# Shaping a minibinder against a pneumococcal Rib domain protein

The target was the atypical Rib domain-containing protein of Streptococcus pneumoniae, or possibly one domain of it: MGVKIVSAKPTYPDKILVKNPDNIKDTEKNAIIEKLKEANKNHPAGAPTFAKGEGEHANDIVATYSDGTTYYAPLNDVTKYAR

The starting design was a minibinder of 76 residues: LSQELIRRFREAVENMDDDGAIKVMIAASQFYANNPVIERQMGEVFIEVVRDVFAGRNDPANEEYLIEMTRELLID

Co-folded model of the target and the binder:
Amino acid sequence: MGVKIVSAKPTYPDKILVKNPDNIKDTEKNAIIEKLKEANKNHPAGAPTFAKGEGEHANDIVATYSDGTTYYAPLNDVTKYAR
Amino acid sequence: LSQELIRRFREAVENMDDDGAIKVMIAASQFYANNPVIERQMGEVFIEVVRDVFAGRNDPANEEYLIEMTRELLID
């Protein structure tokens, strides 16, 4: 029986509009998390959980898979700036 | 469609409470997570509310921000 290698990187949604890229608000981070959940609900490794990063990871969203694997998704990769 | 969610959304938009409006969008997305047809219908209603409230305000940047966020969370 072969073992399927599954990437830990979550699928990124289309970038989410934020008002100020230097101060992304918690409500905007929560919106990003909702889009990430939707984009990854059928992930081959199972749907990860997403949380706002803390400390040195304050500018990341943390994906946690059921096996404990974590991935740090930088907010800059999932946001765009309003003009 | 939930009239309470619509009422909360209009109240937030009327009060210029962008954070509150986004919280209601998220609540609506979660409430209708298993019914994408109704979720999209609610998104269309929220966009109509934004356009109605912003009529005459001359604030196209904030209007566009709320409409695009509604699309991202409820429609697309």
């Amino acid at each position: 029986m072969g073992v399927k290698i599954v990437s830990a990187k979550p699928t990124y949604p289309d970038k989410i509009l934020v008002k100020n890229p230097d101060n992304i608000k918690d409500t905007e981070k929560n919106a990003i998390i909702e889009k990430l959940k939707e984009a990854n609900k059928n992930h081959p490794a199972g749907a990860p959980t997403f949380a706002k990063g803390e400390g040195e990871h304050a500018n990341d969203i943390v994906a946690t898979y059921s096996d404990g694997t974590t991935y740090y998704a930088p907010l800059n990769d999932v946001t765009k700036y309003a003009r | 469609l939930s009239q309470e969610l619509i009422r909360r959304f209009r109240e937030a938009v009327e009060n210029m409470d962008d954070d509150g409006a986004i919280k209601v969008m998220i609540a609506a997305s979660q409430f209708y997570a298993n019914n994408p047809v109704i979720e999209r219908q609610m998104g269309e209603v929220f966009i109509e509310v934004v356009r109605d409230v912003f009529a005459g305000r001359n604030d196209p940047a904030n209007e566009e921000y709320l409409i695009e966020m509604t699309r991202e969370l409820l429609i697309d």

The site combined a target helix, presenting residues from T27 to E38, with a strand carrying I16, L17 and V18 and the loop lysines K19 and K25. Binder helix 2 lay mainly against the target helix, while binder helix 4 covered the strand and reached across to target A31 and K35.

All structures and effects on binding were computed from a model of the interface, and none was measured. Each round made one or two swaps in the running best, and the variant took its place only if it ranked higher. Below, target residues are marked as such, and all others belong to the binder.

## The faces of helices 2 and 4

In round 1, D19L left the modelled interface far less stable. On helix 2, D19 had formed a salt bridge with target K25 and had both hydrogen-bonded to and rested against target T27. Leucine has neither a charge nor a side-chain hydrogen-bond acceptor, so the loss of those polar links probably explained why the variant could not be placed reliably on the target.

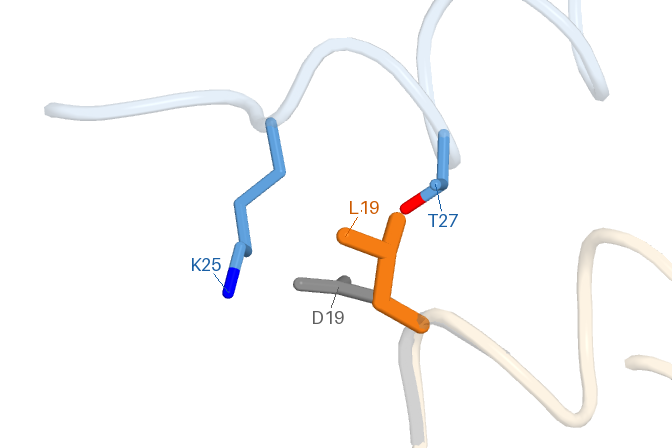
D19L is laid onto the earlier design's pose beside target K25 and T27, with the old side chain gray, the new one orange and target residues blue. Each close-up shows one of several predicted models, with close polar atoms joined by dashes; the text goes by what most predictions agree on, which may be fewer bonds.

Round 2 tried Y65D, and predicted binding worsened sharply. From helix 4, Y65 had lain across target L17, V18 and K19 while hydrogen-bonding to target E28. Aspartate is too short to cover that surface and would bring a negative charge toward the glutamate. Either defect could account for the lack of a dependable bound structure.

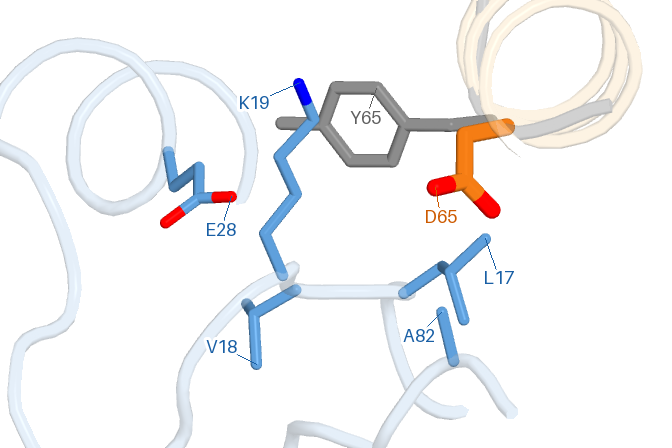
Y65D is overlaid on the earlier pose with target L17, V18, K19, E28 and A82.

I26G, in round 3, was predicted to make the binder far less potent than the running best. I26 had extended from helix 2 onto target N30, A31 and E34, and without it the model found no convincing binding position. Glycine removes the side chain and also tends to loosen a helix, so both packing and shape may have suffered.

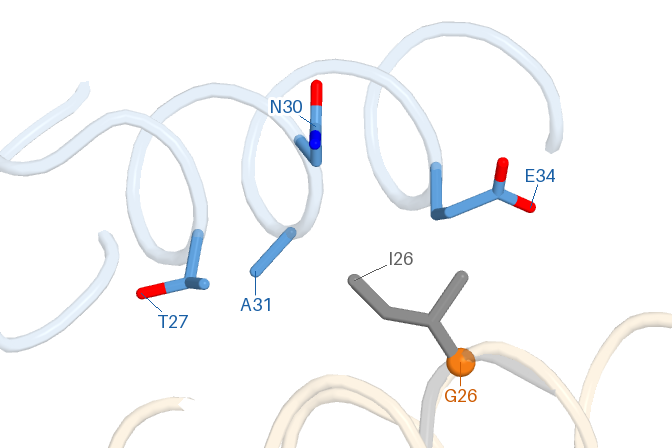
I26G is superimposed on the earlier pose beside target T27, N30, A31 and E34.

## Helix 3 and the approach to helix 4

After E39K in round 4, the computed interface was plausibly more stable. On helix 3, E39 had made no lasting contact, and K39 only grazed target E38. So faint a touch explained little, but removing a negative charge near that glutamate may have eased repulsion, which acts without direct contact. E39K was carried forward.

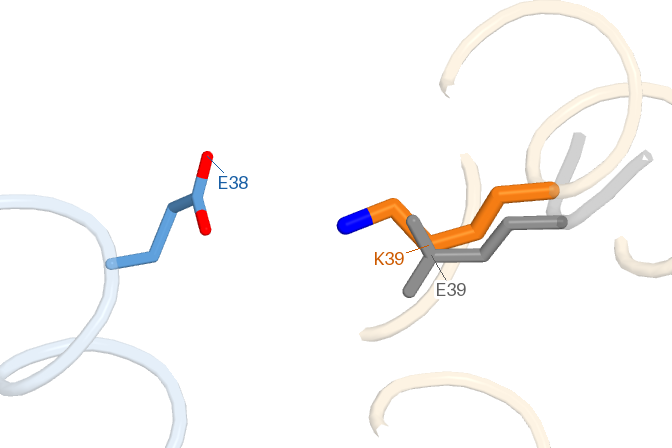
E39K is shown with target E38.

With V50I in round 5, predicted binding held. Isoleucine is a slightly larger branched side chain than valine, but neither engaged the target from this position on helix 3. The running best kept its valine.

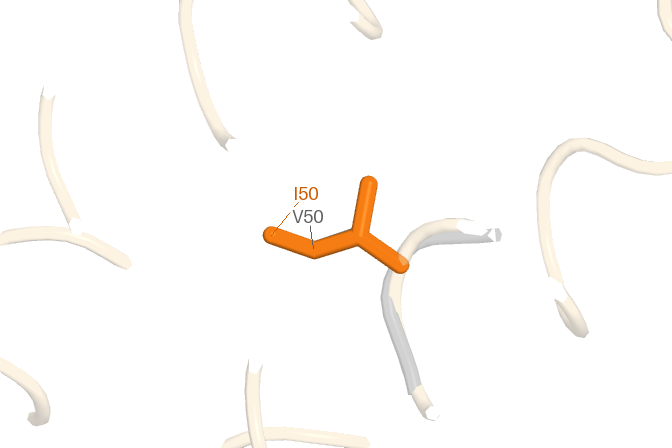
V50I is shown with no target residue near enough to draw.

Round 6 introduced N62Y, which was expected to render the binder less potent. On helix 4, N62 had hydrogen-bonded to target K19, whereas tyrosine merely leaned against that lysine. Salt bridges appeared elsewhere, from D18 to target K25 and from E72 to target K80, without making up the difference. A compact hydrogen-bond acceptor seemed to suit this position better than a large ring.

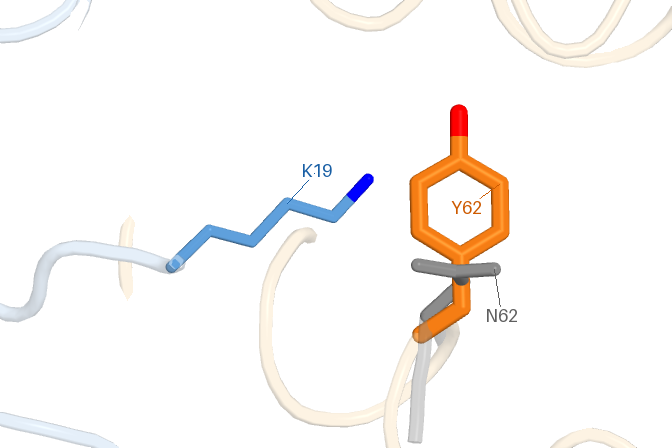
N62Y appears beside target K19.

The modelled interface after R57M, in round 7, was about as stable as before. Neither arginine nor methionine kept contact with the target from this loop, which suggested that its charge mattered little. D19 gained some packing against target K25, but the swap was not retained.

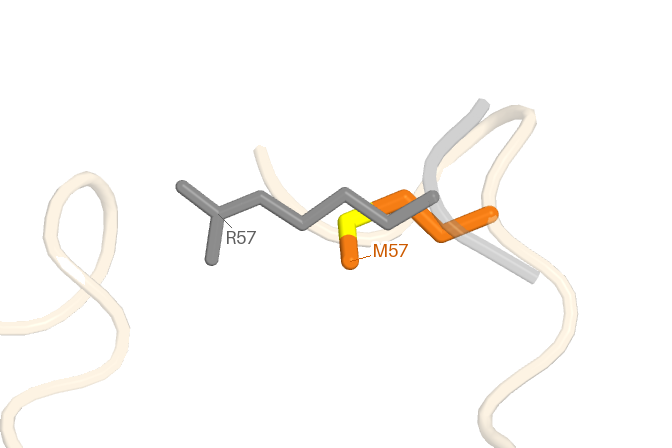
R57M is shown with no target residue within drawing range.

## Polar contacts along the target helix

In round 8, predicted binding with D19N fell steeply, and no trustworthy bound arrangement emerged. Asparagine is nearly the size of aspartate and could in principle still hydrogen-bond to target T27, but it cannot form a salt bridge with target K25. Taken with D19L, this pointed to negative charge as the important property at position 19.

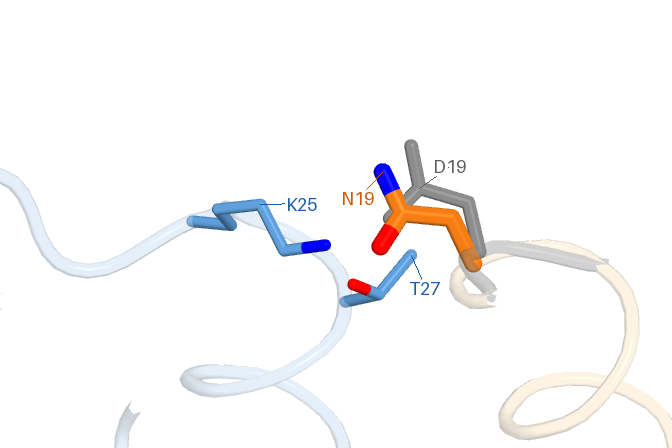
D19N is laid onto the earlier pose next to target K25 and T27.

Q30E, in round 9, lowered the binder's predicted potency. Q30 on helix 2 had touched target E34 and hydrogen-bonded to it. Glutamate preserved the packing but replaced an amide donor with a negative charge close to another negative charge, probably turning attraction into repulsion.

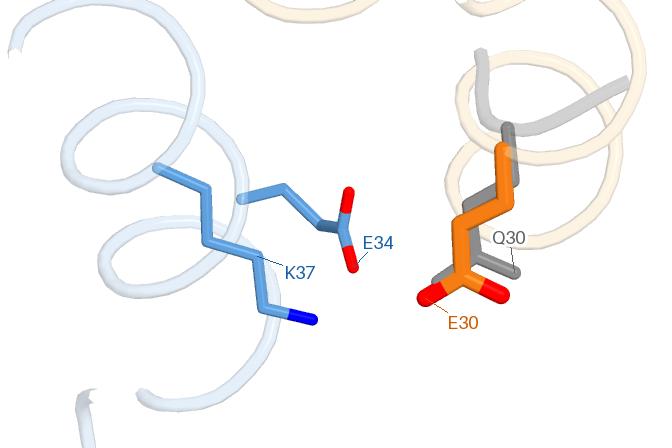
Q30E is shown with target E34 and K37.

Round 10 made the swap K39H, and the computed interface was about as stable as that of the running best. The lysine's glancing contact with target E38 disappeared at no evident cost. Because histidine is mostly uncharged, this supported the idea that the gain in round 4 came from removing glutamate. K39 stayed.

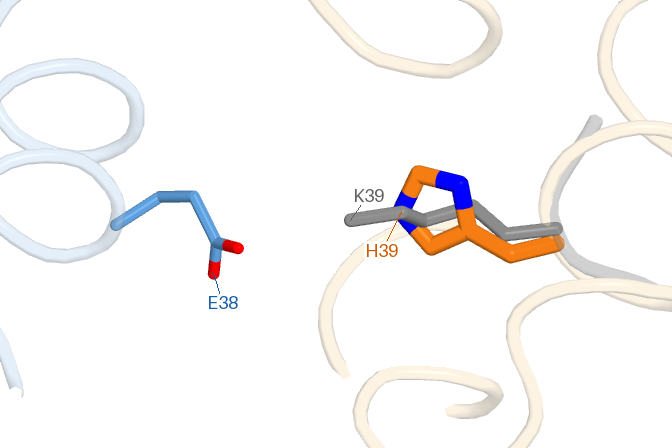
K39H appears alongside target E38.

With D76N in round 11, predicted binding improved. D76, in the binder's terminal loop, had only brushed target K35, while N76 made a backbone hydrogen bond with it. The gain came even though E72 now sat close to the similarly charged target D14. A backbone bond does not require a particular side chain, so the swap may have acted through the position of the tail or its reduced negative charge. D76N joined E39K in the running best.

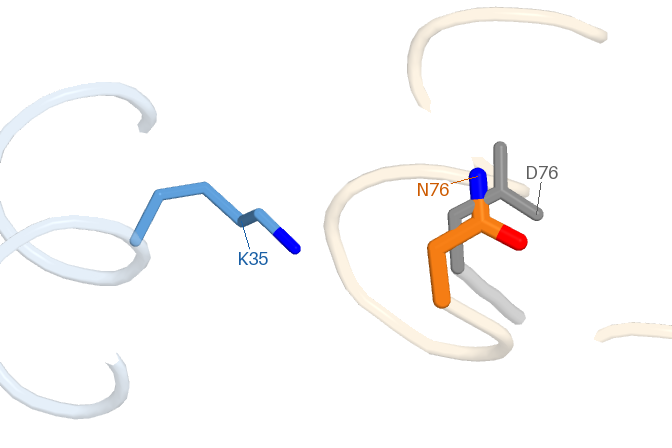
D76N is shown beside target K35.

## Nonpolar positions on helices 2 and 3

Round 12 repeated V50I on this new background, and the binder was predicted to be about equally potent. Position 50 again stayed clear of the target, and the swap was set aside. The bond between N76 and target K35 vanished without a penalty, casting doubt on it as the sole reason for the previous gain.

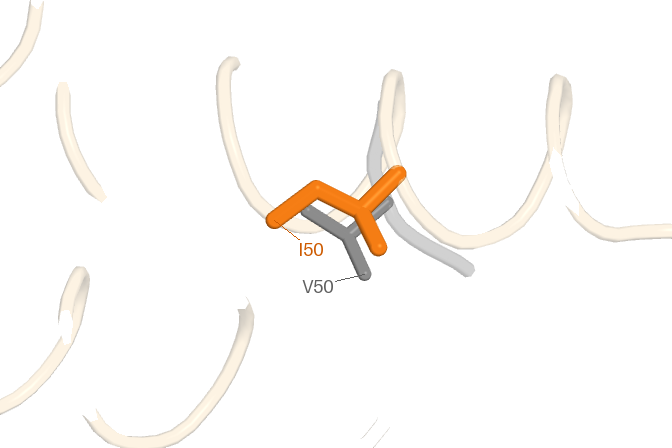
V50I is pictured with no target residue close enough to include.

Round 13 combined I22Q and I26Y, leaving the modelled interface far less stable. On helix 2, I22 had rested on target T27 and I26 on target N30, A31 and E34, but the variant had no reliable position. Glutamine made one contact polar, and tyrosine may have crowded the other. Since they came together, the loss could not be assigned to either.

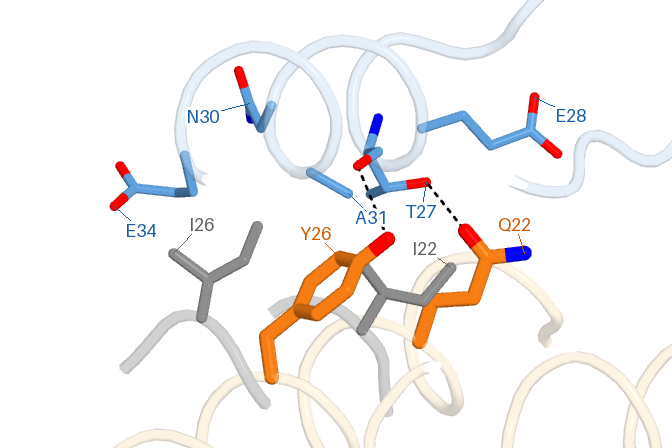
I22Q and I26Y are shown with target T27, E28, N30, A31 and E34.

Predicted binding held with I38L in round 14. This swap on helix 3 moved a branch point in a side chain that made no persistent target contact in either form. The bond from N76 to target K35 was again lost without apparent harm, and the running best was unchanged.

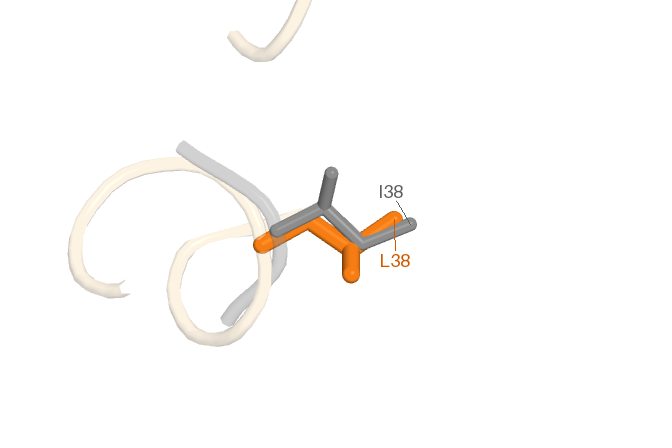
I38L appears with no target residue near enough to draw.

V37E, in round 15, left the expected potency about the same and was not kept. Neither residue held a contact with the target from helix 3. Glutamate was thus tolerated only two positions from 39, suggesting that the charge effect there was local.

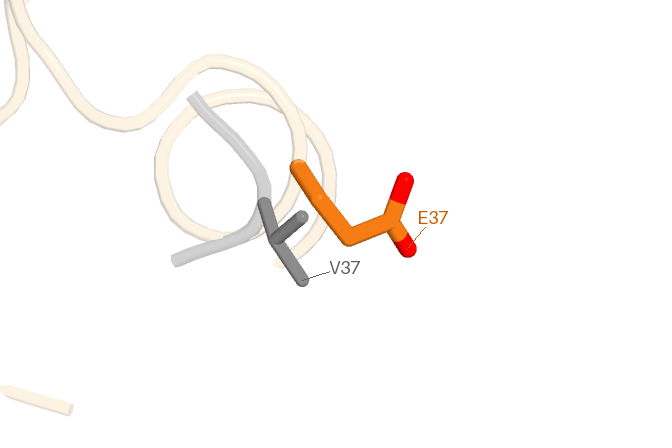
V37E is shown with no target residue in drawing range.

## Helix 4 and the margins of the site

After P60K and E72V together in round 16, the computed interface was plausibly as stable as before. Position 60, early in helix 4, had no regular target contact either way. V72 gave up the salt bridge with target K35 and the unfavorable approach to target D14, kept the backbone bond to target K35, and packed against both that lysine and target I16. Salt bridges also formed from K39 to target E38 and from E68 to target K80, and L73 met target K35. Gains and losses may have cancelled, and neither swap was adopted.

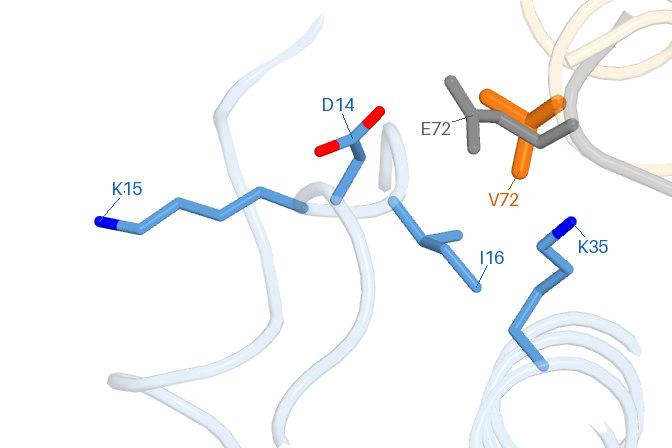
E72V is shown among target D14, K15, I16 and K35.

In round 17, M69W made predicted binding much worse. M69 on helix 4 had rested on target I16. Tryptophan kept that contact, reached target E28 and A31, and hydrogen-bonded to the backbone of target L17. Elsewhere, E68 paired with target K80, L73 touched target K35 and E72 moved clear of target D14, but Q30 lost its packing against target E34 and N76 its bond to target K35. These contacts did not readily explain so large a drop, although the bulky ring may have disturbed how the binder sat.

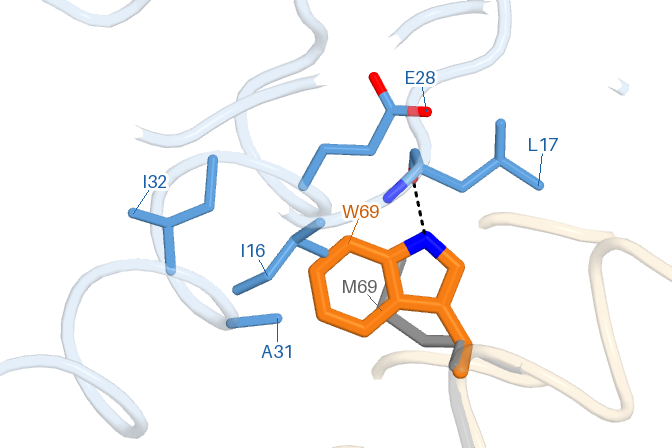
M69W is shown with target I16, L17, E28, A31 and I32.

Round 18 paired V50I with E72S and was predicted to make the binder more potent. I50 remained away from the target. S72 kept the backbone bond to target K35 but shed the salt bridge to it, the packing on target I16 and the like-charge contact with target D14. Meanwhile, K39 formed a salt bridge with target E38.

V50I alone had been neutral on this background, so E72S was the likely cause, by itself or together with I50. Relief of repulsion might not be the whole reason, because valine had also removed the charge, alongside P60K, with no net gain. Serine's small size or polarity may have helped. Both swaps were carried forward.

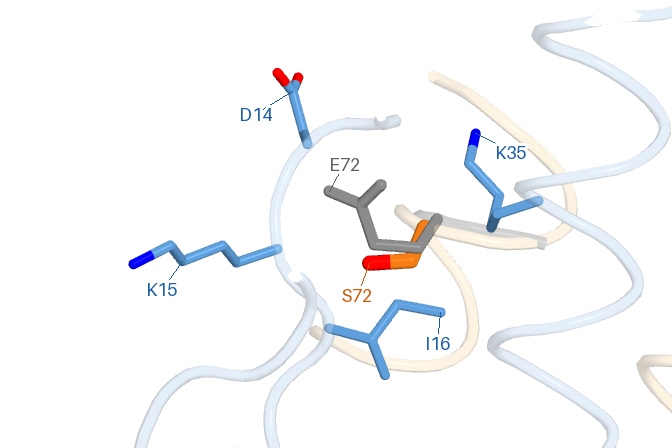
E72S appears with target D14, K15, I16 and K35.

With D18P in round 19, the modelled interface was about as stable as before. D18 had formed a salt bridge with target K19, whereas proline made no sustained contact. That bridge therefore seemed dispensable, and proline is often tolerated near the beginning of a helix, as it may have been here in helix 2. The running best kept D18.

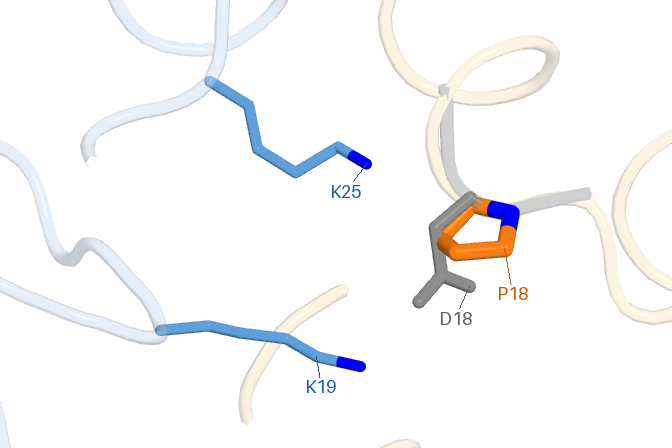
D18P is shown beside target K19 and K25.

## The interface as a whole

The best design overall came from round 18. It carried E39K, V50I, E72S and D76N, ranked far above the start in predicted binding, and had a confidently modelled interface.

Its sequence was: LSQELIRRFREAVENMDDDGAIKVMIAASQFYANNPVIKRQMGEVFIEVIRDVFAGRNDPANEEYLIEMTRSLLIN

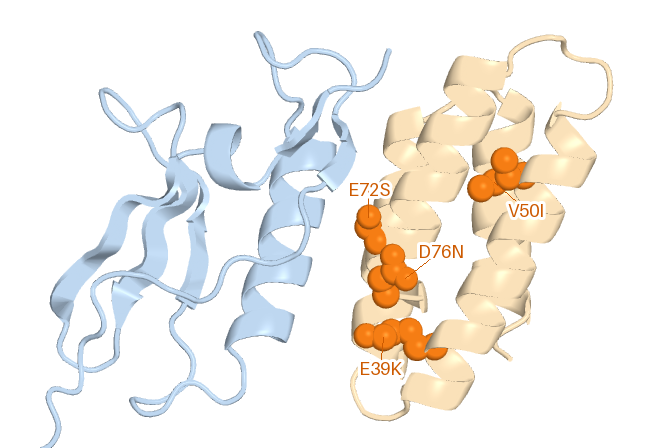
The final complex is shown with the target pale blue, the binder pale orange and the side chains that differ from the start as orange spheres.

The predictions favored an interface built on D19, I26 and Y65: a negative charge facing target K25 and T27, a branched nonpolar side chain against the target helix near A31, and an aromatic ring over the target strand with a hydroxyl for target E28. Around these, they preferred neutral amides at binder positions 30 and 62 to hydrogen-bond with target E34 and K19, and a flexible methionine at 69 against target I16 and A31. At the margins, they favored lysine or histidine over glutamate at 39, asparagine over aspartate at 76, and probably a small serine at 72. Binder positions 18, 37, 38, 50 and 57 tolerated the swaps tried.

The changes to avoid, according to the same predictions, were removing the charge at 19, stripping away the side-chain bulk at 26 or 65, placing large rings at 62 or 69, and combining glutamine at 22 with tyrosine at 26. Acidic side chains were also best kept away from target E34 and E38.